# Shaping a nanobody against lumazine synthase

The target chain ends in a phenylalanine, and in the starting model a nanobody surrounds it with aromatic and aliphatic side chains. The target is 6,7-dimethyl-8-ribityllumazine synthase from Pseudomonadota, an enzyme of riboflavin biosynthesis. All structures and binding outcomes here are computed, not measured.

Target sequence: MEVLPKRILIIDANYYDEISANLMNGINSAIEDLGQKDTKIKKSNIFLSHRVVSGALEIPQAINLILSNEFHHSFDNRISGIIAVGCVIRGETSHYDIVADNSARGIMDLSFKYNIPITNAILTVDNYDQALKRSKDKGQHALKALLGLIDLMIIDDF

Starting nanobody: QLQLVESGGGLVQPGGSLRLSCEASGFNFSFYPVGWYRQAPGKQRELVAFIGLLGSLKYADSVKGRFTISRDNAKNTVYLQMNSLRPEDTAIYYCATLPTSYRRRGKSNLYWGKGTPVTVSS

Predicted complex (target, then binder):
């Protein structure tokens, strides 16, 4: 029997590239830590796909366009979960509340529509220093939350 | 090259203890859920204990407080510690995982070990 990896899609609104890099580093570090680096079998069973968009409002649209393709629901290519990555800073856009609220709502609606867990690592902050501080561990938290949601789905198959 | 190998079964008196092991080879067990099942003669396989990706746990009511599932990722192994064994615990015990969990949901998608027999008898 072949072992298929868990495919996790990252949609990254990387307008603030250092913030996105920190969030991605947290995601990758969490995978490495949970897989226990010292195991005798070091093959990763998590495959990350990374797709970039220009802003947080594009994240729900990108998710819908990707998930509308039958390929990502097939046996070998099924997406197990999605992490939305990005940063919205008050005062950097004239429509902060609109961007923050609608990106989060769009992500939730798509999770319900496709029955795929989506965790939200879009930072919504007042300034860049807050974004830097929160970017250090938010990616790690989002990955762990995603795996927890996958766990809930998996237990019903047992 | 996926293999699950159960061990640790045997004959034990009522009230005794056994520790079953499920060792995986051919893949990293860390990101896969594991269930211990048992099947007595003439009965359907039943889930006894479950451990998830992040260590979430589930036990059958009949074994709660007596059995403990645990995971040692460094050894690529999942254990079932069975205490206070009763004659009704007599069964073949199977380790199972979902290596291709997203094809179709349900127990038919589980990958099973060969089983290890446990007999609780005076």
């Amino acid at each position: 029997m072949e072992v298929l990896p868990k495919r996790i899609l990252i949609i990254d609104a990387n307008y603030y590239d250092e913030i996105s890099a920190n969030l991605m580093n947290g995601i990758n570090s969490a995978i490495e830590d949970l897989g226990q680096k010292d195991t005798k079998i070091k093959k990763s069973n998590i495959f990350l796909s990374h797709r970039v968009v220009s802003g947080a409002l594009e994240i729900p649209q990108a998710i819908n366009l990707i998930l509308s393709n039958e390929f990502h629901h097939s046996f070998d290519n099924r997406i197990s979960g999605i992490i939305a990555v990005g940063c919205v800073i008050r005062g950097e856009t004239s429509h902060y509340d609109i961007v923050a609220d609608n990106s989060a709502r769009g992500i939730m609606d798509l999770s319900f529509k496709y029955n795929i867990p989506i965790t939200n690592a879009i930072l919504t902050v007042d300034n860049y220093d807050q974004a830097l501080k929160r970017s250090k561990d938010k990616g790690q938290h989002a990955l762990k939350a995603l795996l927890g949601l996958i766990d809930l789905m998996i237990i019903d198959d047992f | 090259q996926l293999q699950l190998v159960e061990s640790g079964g045997g004959l034990v008196q009522p009230g005794g203890s056994l520790r079953l092991s499920c060792e995986a080879s051919g893949f990293n067990f860390s990101f896969y859920p594991v269930g211990w099942y048992r099947q007595a003669p003439g009965k359907q396989r039943e889930l006894v204990a479950f451990i998830g990706l992040l260590g979430s746990l589930k036990y059958a009511d009949s074994v709660k407080g007596r059995f403990t599932i645990s995971r040692d990722n460094a050894k690529n192994t999942v254990y079932l510690q069975m205490n206070s064994l009763r004659p009704e615990d007599t069964a073949i015990y199977y380790c199972a995982t979902l290596p291709t969990s997203y094809r179709r949901r349900g127990k038919s998608n589980l990958y099973w070990g060969k089983g290890t027999p446990v007999t609780v008898s005076s």

Numbering runs sequentially along each chain, without an antibody scheme. The binder's CDR1 loop lies against target I31, L34 and N45, and CDR2 meets the helix carrying target D151. CDR3 reaches both ends of the target chain, including that terminal F158.

Each step edits the template, meaning the best design so far. Edits carry forward only when they improve the prediction.

## The CDR3 rim and the CDR1 patch

Step 1 is S101Y, at a CDR3 serine that only grazes target K6. Predicted binding is weaker. The tyrosine reaches target S80 and I154, but CDR1 loses contacts with target I31 and G35 and a backbone hydrogen bond to N45, while gaining contact with I41. Making room for the ring may disturb the neighboring loop.

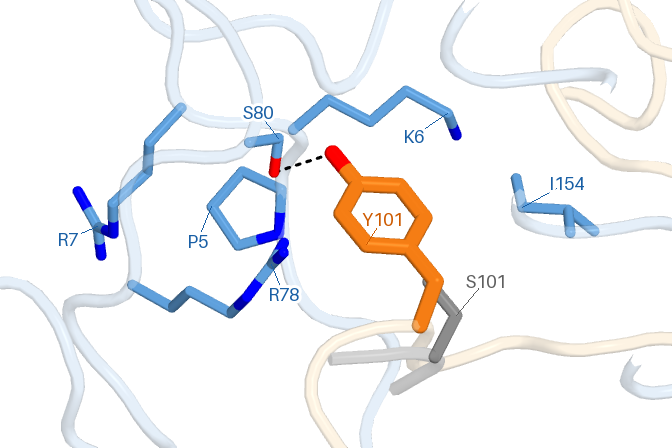
S101Y near target K6, R78, S80 and I154, with the old side chain gray, the new one orange and target residues blue. These views use one predicted model apiece and draw its polar contacts as dashes; the description keeps to bonds found in a majority of the models.

Step 2 combines F31A+G55N+Y102F. Binder F31 rests against target I31, L34, G35 and I46, G55 has no steady partner, and Y102 brushes target R78. The set is predicted to be very harmful. A31 makes just a backbone hydrogen bond to target K6, N55 stays free, and F102 meets target R78, I79 and S80. Uncovering the hydrophobic patch beneath F31 is a likely cost, though that edit is not isolated.

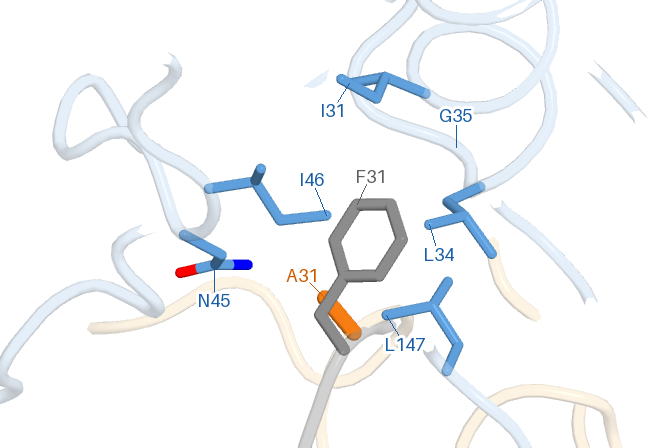
F31A beside target I31, L34, G35 and I46.

In step 3, G26E+F31Y+F50W changes the same F31, a glycine that skims target I41, and a CDR2 ring lying against target I155 and F158. Predicted binding is much weaker, and the complex cannot be modelled reliably. A hydroxyl in a nonpolar patch or an oversized ring near the target's terminus could be responsible, but there are no dependable contacts to check.

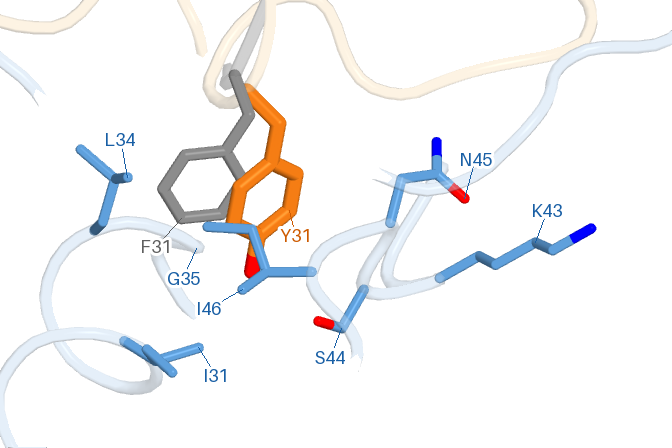
F31Y among target I31, L34, N45 and I46.

## The target's N-terminal segment and C-terminal helix

Step 4 makes L53H+T100V+Y102H. Binder L53 touches target K6, I150, D151 and I154, and its backbone bonds to D151. Binder T100 contacts target L4 and F75, while Y102 lies at the edge of target R78. The prediction is much weaker binding, with no trustworthy placement of the nanobody. Polar histidine may suit the two isoleucines poorly, although any of the edits could contribute.

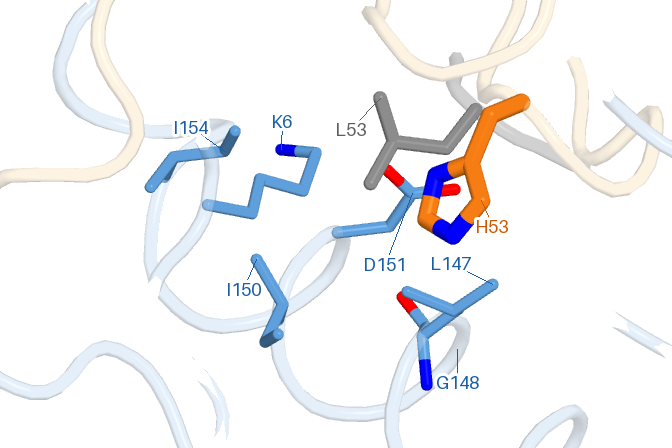
L53H facing target K6, I150, D151 and I154.

Step 5, Y32Q+F50W+L53S, revisits binder F50 and L53 along the C-terminal helix. It also replaces Y32, which touches target V3 and N45 and hydrogen-bonds to N45 and the L4 backbone. Together these edits are predicted to be very harmful, and no convincing complex emerges. With neighboring contact residues changed at once, the cause cannot be assigned.

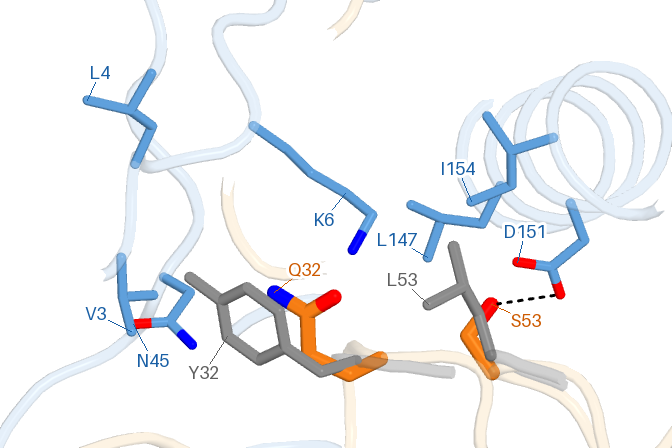
L53S and Y32Q with target V3, K6, N45, D151 and I154.

Step 6 is Y32F+V34L+T97M. It removes the hydroxyl from binder Y32, beside target L4 and N45, and enlarges binder V34 and T97, both in marginal contact with target F158. Predicted binding falls sharply, leaving the arrangement uncertain. Positions 34 and 97 usually face into a nanobody's fold, so added bulk might displace the loops. The result does not show that the hydroxyl is needed.

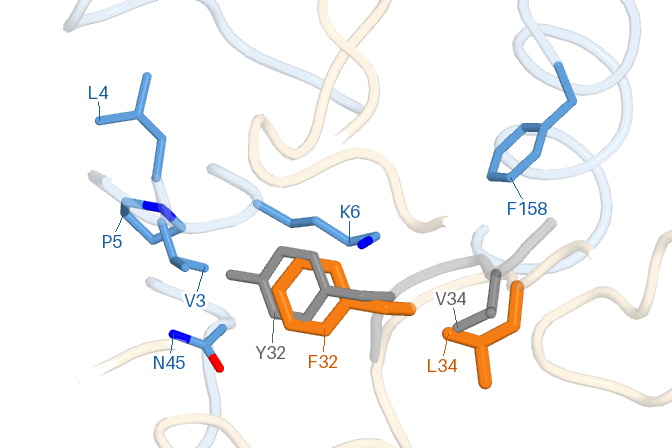
Y32F and V34L near target V3, L4, N45 and F158.

Step 7 tests L54M alone. This CDR2 leucine contacts target L34 and L147, and its backbone bonds to D151. The edit is predicted to be harmless but brings no gain, so it is not kept. Methionine preserves the bond and lies along target K144, L147 and G148, while binder L53 loses target I150 and I154. This looks like an even trade of packing.

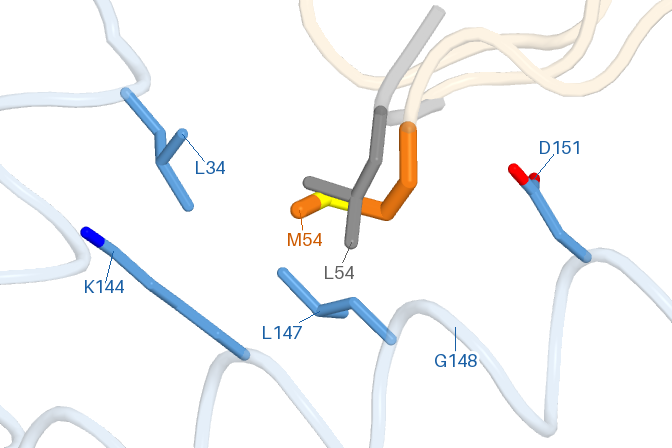
L54M against target L34, K144, L147, G148 and D151.

Step 8 makes F27R, replacing a CDR1 ring that leans on target V3. Predicted binding is much weaker, and no reliable binding geometry remains. Here a single edit is responsible. Charged arginine is probably a poor partner for valine, and the ring may also help hold CDR1 in shape.

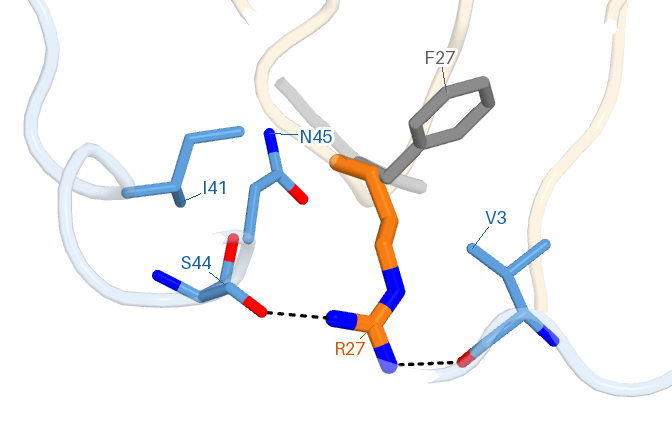
F27R near target V3, I41, S44 and N45.

Step 9 is L54M+T100D+S108A. Binder L54 sits on target L34 and L147, T100 on target L4 and F75, and S108 has no lasting contact. Predicted binding is essentially unchanged, and the template stays. M54 again finds target K144, L147 and G148, D100 only brushes target F75, and A108 remains free. The threonine's packing appears dispensable, at least in this combination.

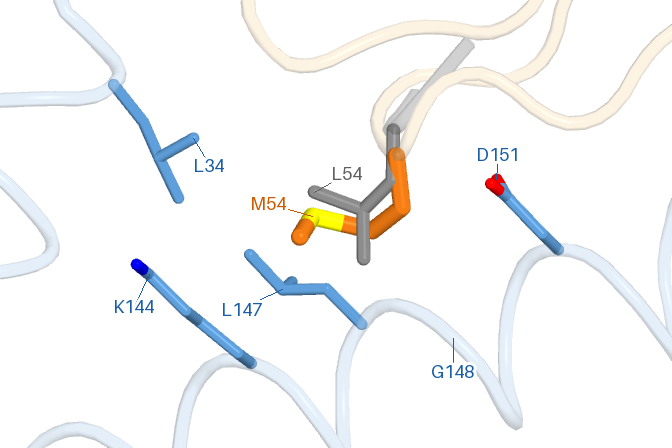
L54M alongside target K144, L147, G148 and D151.

## Around target D151, S80 and N45

Step 10 brings F27Y+N28T+S56N. Binder F27 touches target V3, N28 hydrogen-bonds with target N45 and the I41 backbone, and S56 bonds to target D151. The combination is predicted to be very harmful and gives no dependable model of the complex. Contacts therefore cannot explain it, but chemically modest edits are evidently not always tolerated together.

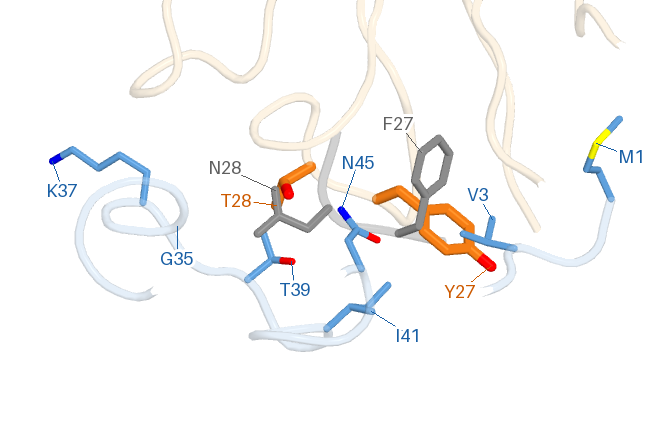
N28T and F27Y near target V3, T39, I41 and N45.

Step 11 is G26Y+S56M+R105G. Binder G26 skims target I41, S56 has its bond to target D151, and R105 lies against target D157. Predicted binding stays about level, so nothing carries forward. Y26 grazes target I41 and K43, G105 has no steady contact, and M56 spreads over target D151, L152 and I155. New packing may offset the lost interactions.

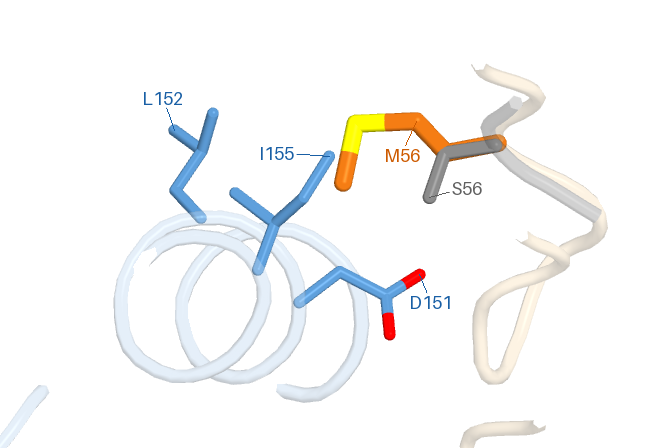
S56M beside target D151, L152 and I155.

Step 12 makes S56T+S101D+Y111W. The old residues respectively bond to target D151, graze K6 and rest on M1. Predicted binding is stronger, and this design becomes the template. T56 keeps the hydrogen bond and adds packing against target D151, D101 bonds to target S80, and W111 stays on target M1. Binder S30 also gains a backbone bond to target N45. Threonine's extra methyl and an acid near target K6 and R78 are both plausible benefits, but the credit belongs to the set.

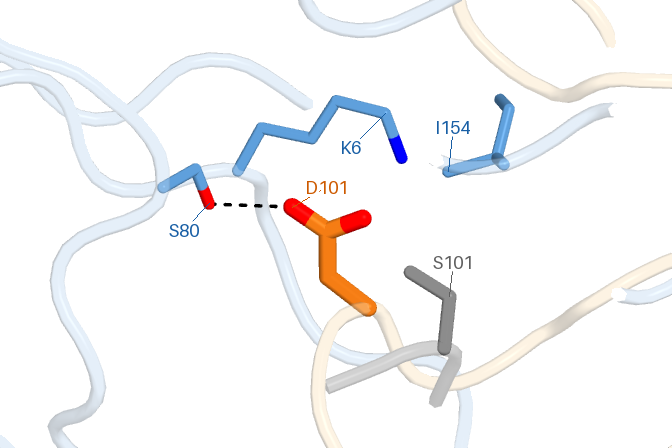
S101D with target K6, S80 and I154.

Step 13 applies Y32L to the new template, where the tyrosine touches target V3 and N45 and bonds to the L4 backbone. The edit is predicted to be helpful and joins the template. Leucine retains only the contact with target N45, and binder L2 loses target V3. Farther away, binder R105 gains a hydrogen bond to the backbone of target M153, and the G106 backbone gains one to target D157. Local contacts do not explain the gain; perhaps a smaller nonpolar side chain lets CDR3 settle better.

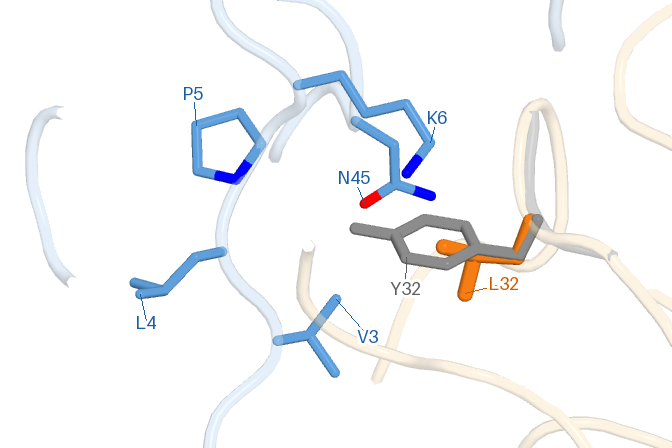
Y32L beside target V3, L4 and N45.

## CDR3 and its CDR1 neighbors

Step 14 is D101Y+Y102D+R103Y. In the template, binder D101 touches target R78 and bonds to S80, Y102 rests on target F75, and R103 sits near the like charge of target R78. Predicted binding is much weaker. Neither new tyrosine holds a steady contact, D102 only skims target F75, and the bonds gained by binder R105 and G106 disappear. Any relief of charge repulsion seems outweighed by a loosened CDR3.

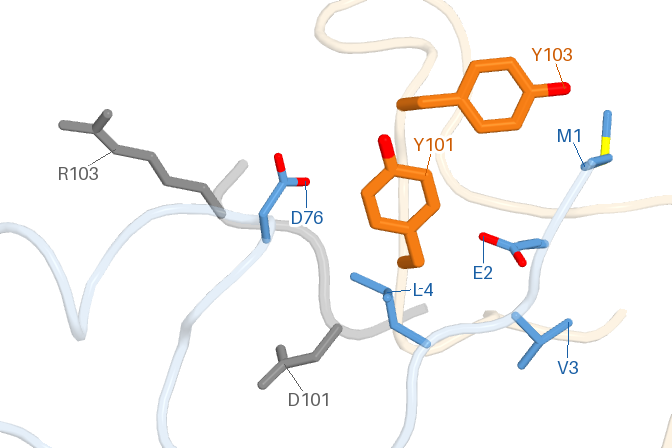
D101Y and R103Y near target M1, E2, V3, L4 and D76, with the old binder laid onto the new pose.

Step 15 isolates D101Y, replacing the aspartate that engages target R78 and S80. It is predicted to be very harmful. Tyrosine still touches target R78, but the bond to S80 is gone and the nanobody shifts on the target. Together with step 1, this suggests that the site prefers a short hydrogen-bonding side chain to a bulky ring.

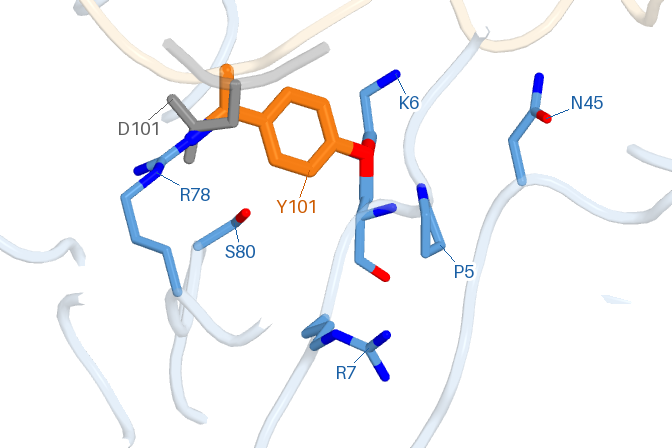
D101Y near target K6, R78 and S80.

Step 16 makes P99R. The proline lies against target V3 and forms a backbone-to-backbone hydrogen bond with target L4. The result is far weaker predicted binding. Arginine contacts target M1 instead, binder T100 pairs with the backbone of target E2, and CDR1 loses bonds to target K43 and N45. Proline's rigidity probably keeps CDR3 aligned with the target's N-terminal segment.

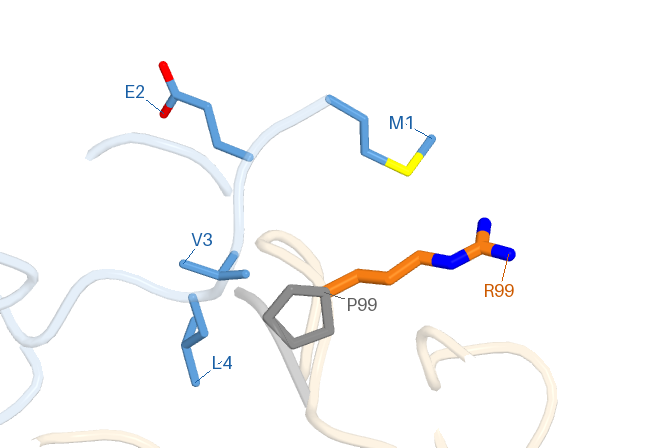
P99R along target M1, E2, V3 and L4.

Step 17 combines N28T+D101Y+R103Y. Binder N28 touches target I41 and bonds with N45 and the K43 backbone, D101 engages target R78 and S80, and R103 lies close to that same arginine. Predicted binding is weaker. T28 keeps target I41 and N45 but loses K43, Y101 touches target R78, M153 and I154 without bonding to S80, and Y103 grazes target R78. The lost hydrogen bonds may account for the decline, though it is unclear why it is milder than with D101Y alone.

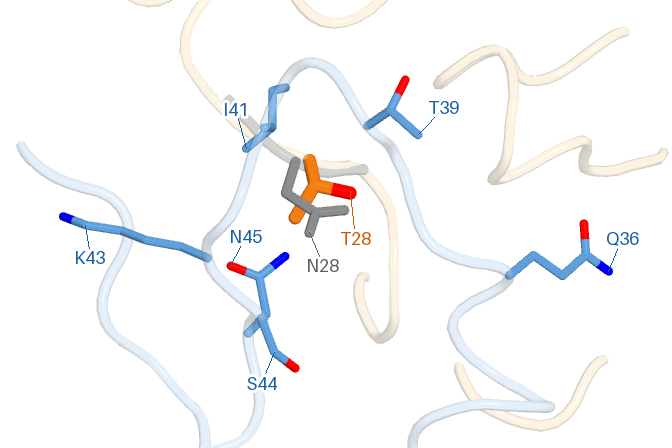
N28T near target I41, K43 and N45.

Step 18 is P33A, at a CDR1 proline touching target I154 and F158. Predicted binding hardly changes, and the template keeps proline. Alanine holds target F158 but loses I154, while binder L47 parts from target F158 and R105 loses its bond to target M153. A small nonpolar residue appears sufficient here, unlike the large charged one tried at binder P99.

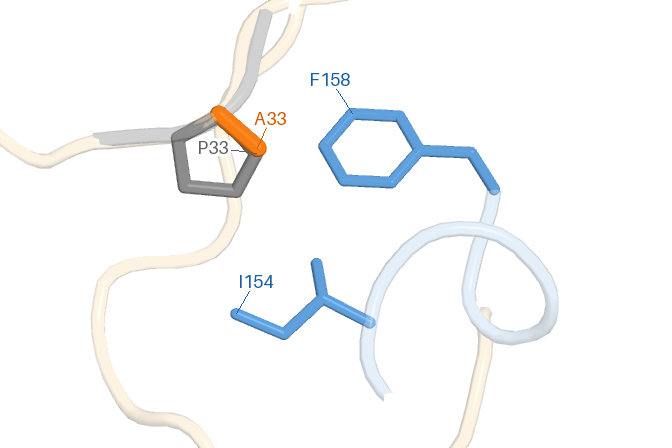
P33A beside target I154 and F158.

## The interface as a whole

The best design is the template from step 13, carrying Y32L+S56T+S101D+Y111W. Its predicted binding is much stronger than that of the starting nanobody, and its interface is modelled with confidence.

Final nanobody: QLQLVESGGGLVQPGGSLRLSCEASGFNFSFLPVGWYRQAPGKQRELVAFIGLLGTLKYADSVKGRFTISRDNAKNTVYLQMNSLRPEDTAIYYCATLPTDYRRRGKSNLWWGKGTPVTVSS

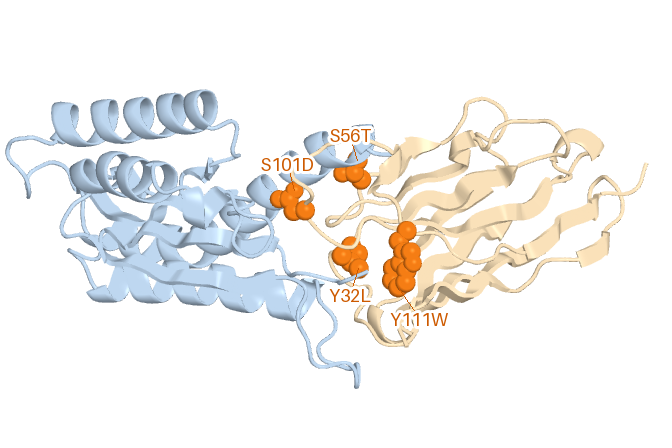
The whole final complex, with the target pale blue, the binder pale orange and the side chains that differ from the start as orange spheres.

The predictions favor a binder that covers the target's nonpolar surfaces. Binder F31 sits on the patch around target I31, L34 and I46, and F27 on target V3. Binder P33, Y37, L47, F50, L98 and L110 surround target F158. In CDR2, L53 and L54 supply nonpolar side chains while their backbones bond to target D151.

Around these contacts, the predictions favor leucine at binder position 32, proline at 99, and a short polar residue at 101, where aspartate bonds to target S80 beside R78. Threonine at 56 and tryptophan at 111 accompany that aspartate, with their separate contributions unknown. Methionine at 54 and alanine at 33 are tolerated without predicted gain.

The clearest things to avoid in the binder are arginine at 27 or 99 and tyrosine at 101. Replacing F31, F50 or L53 also looks risky, although that evidence comes only from combined edits.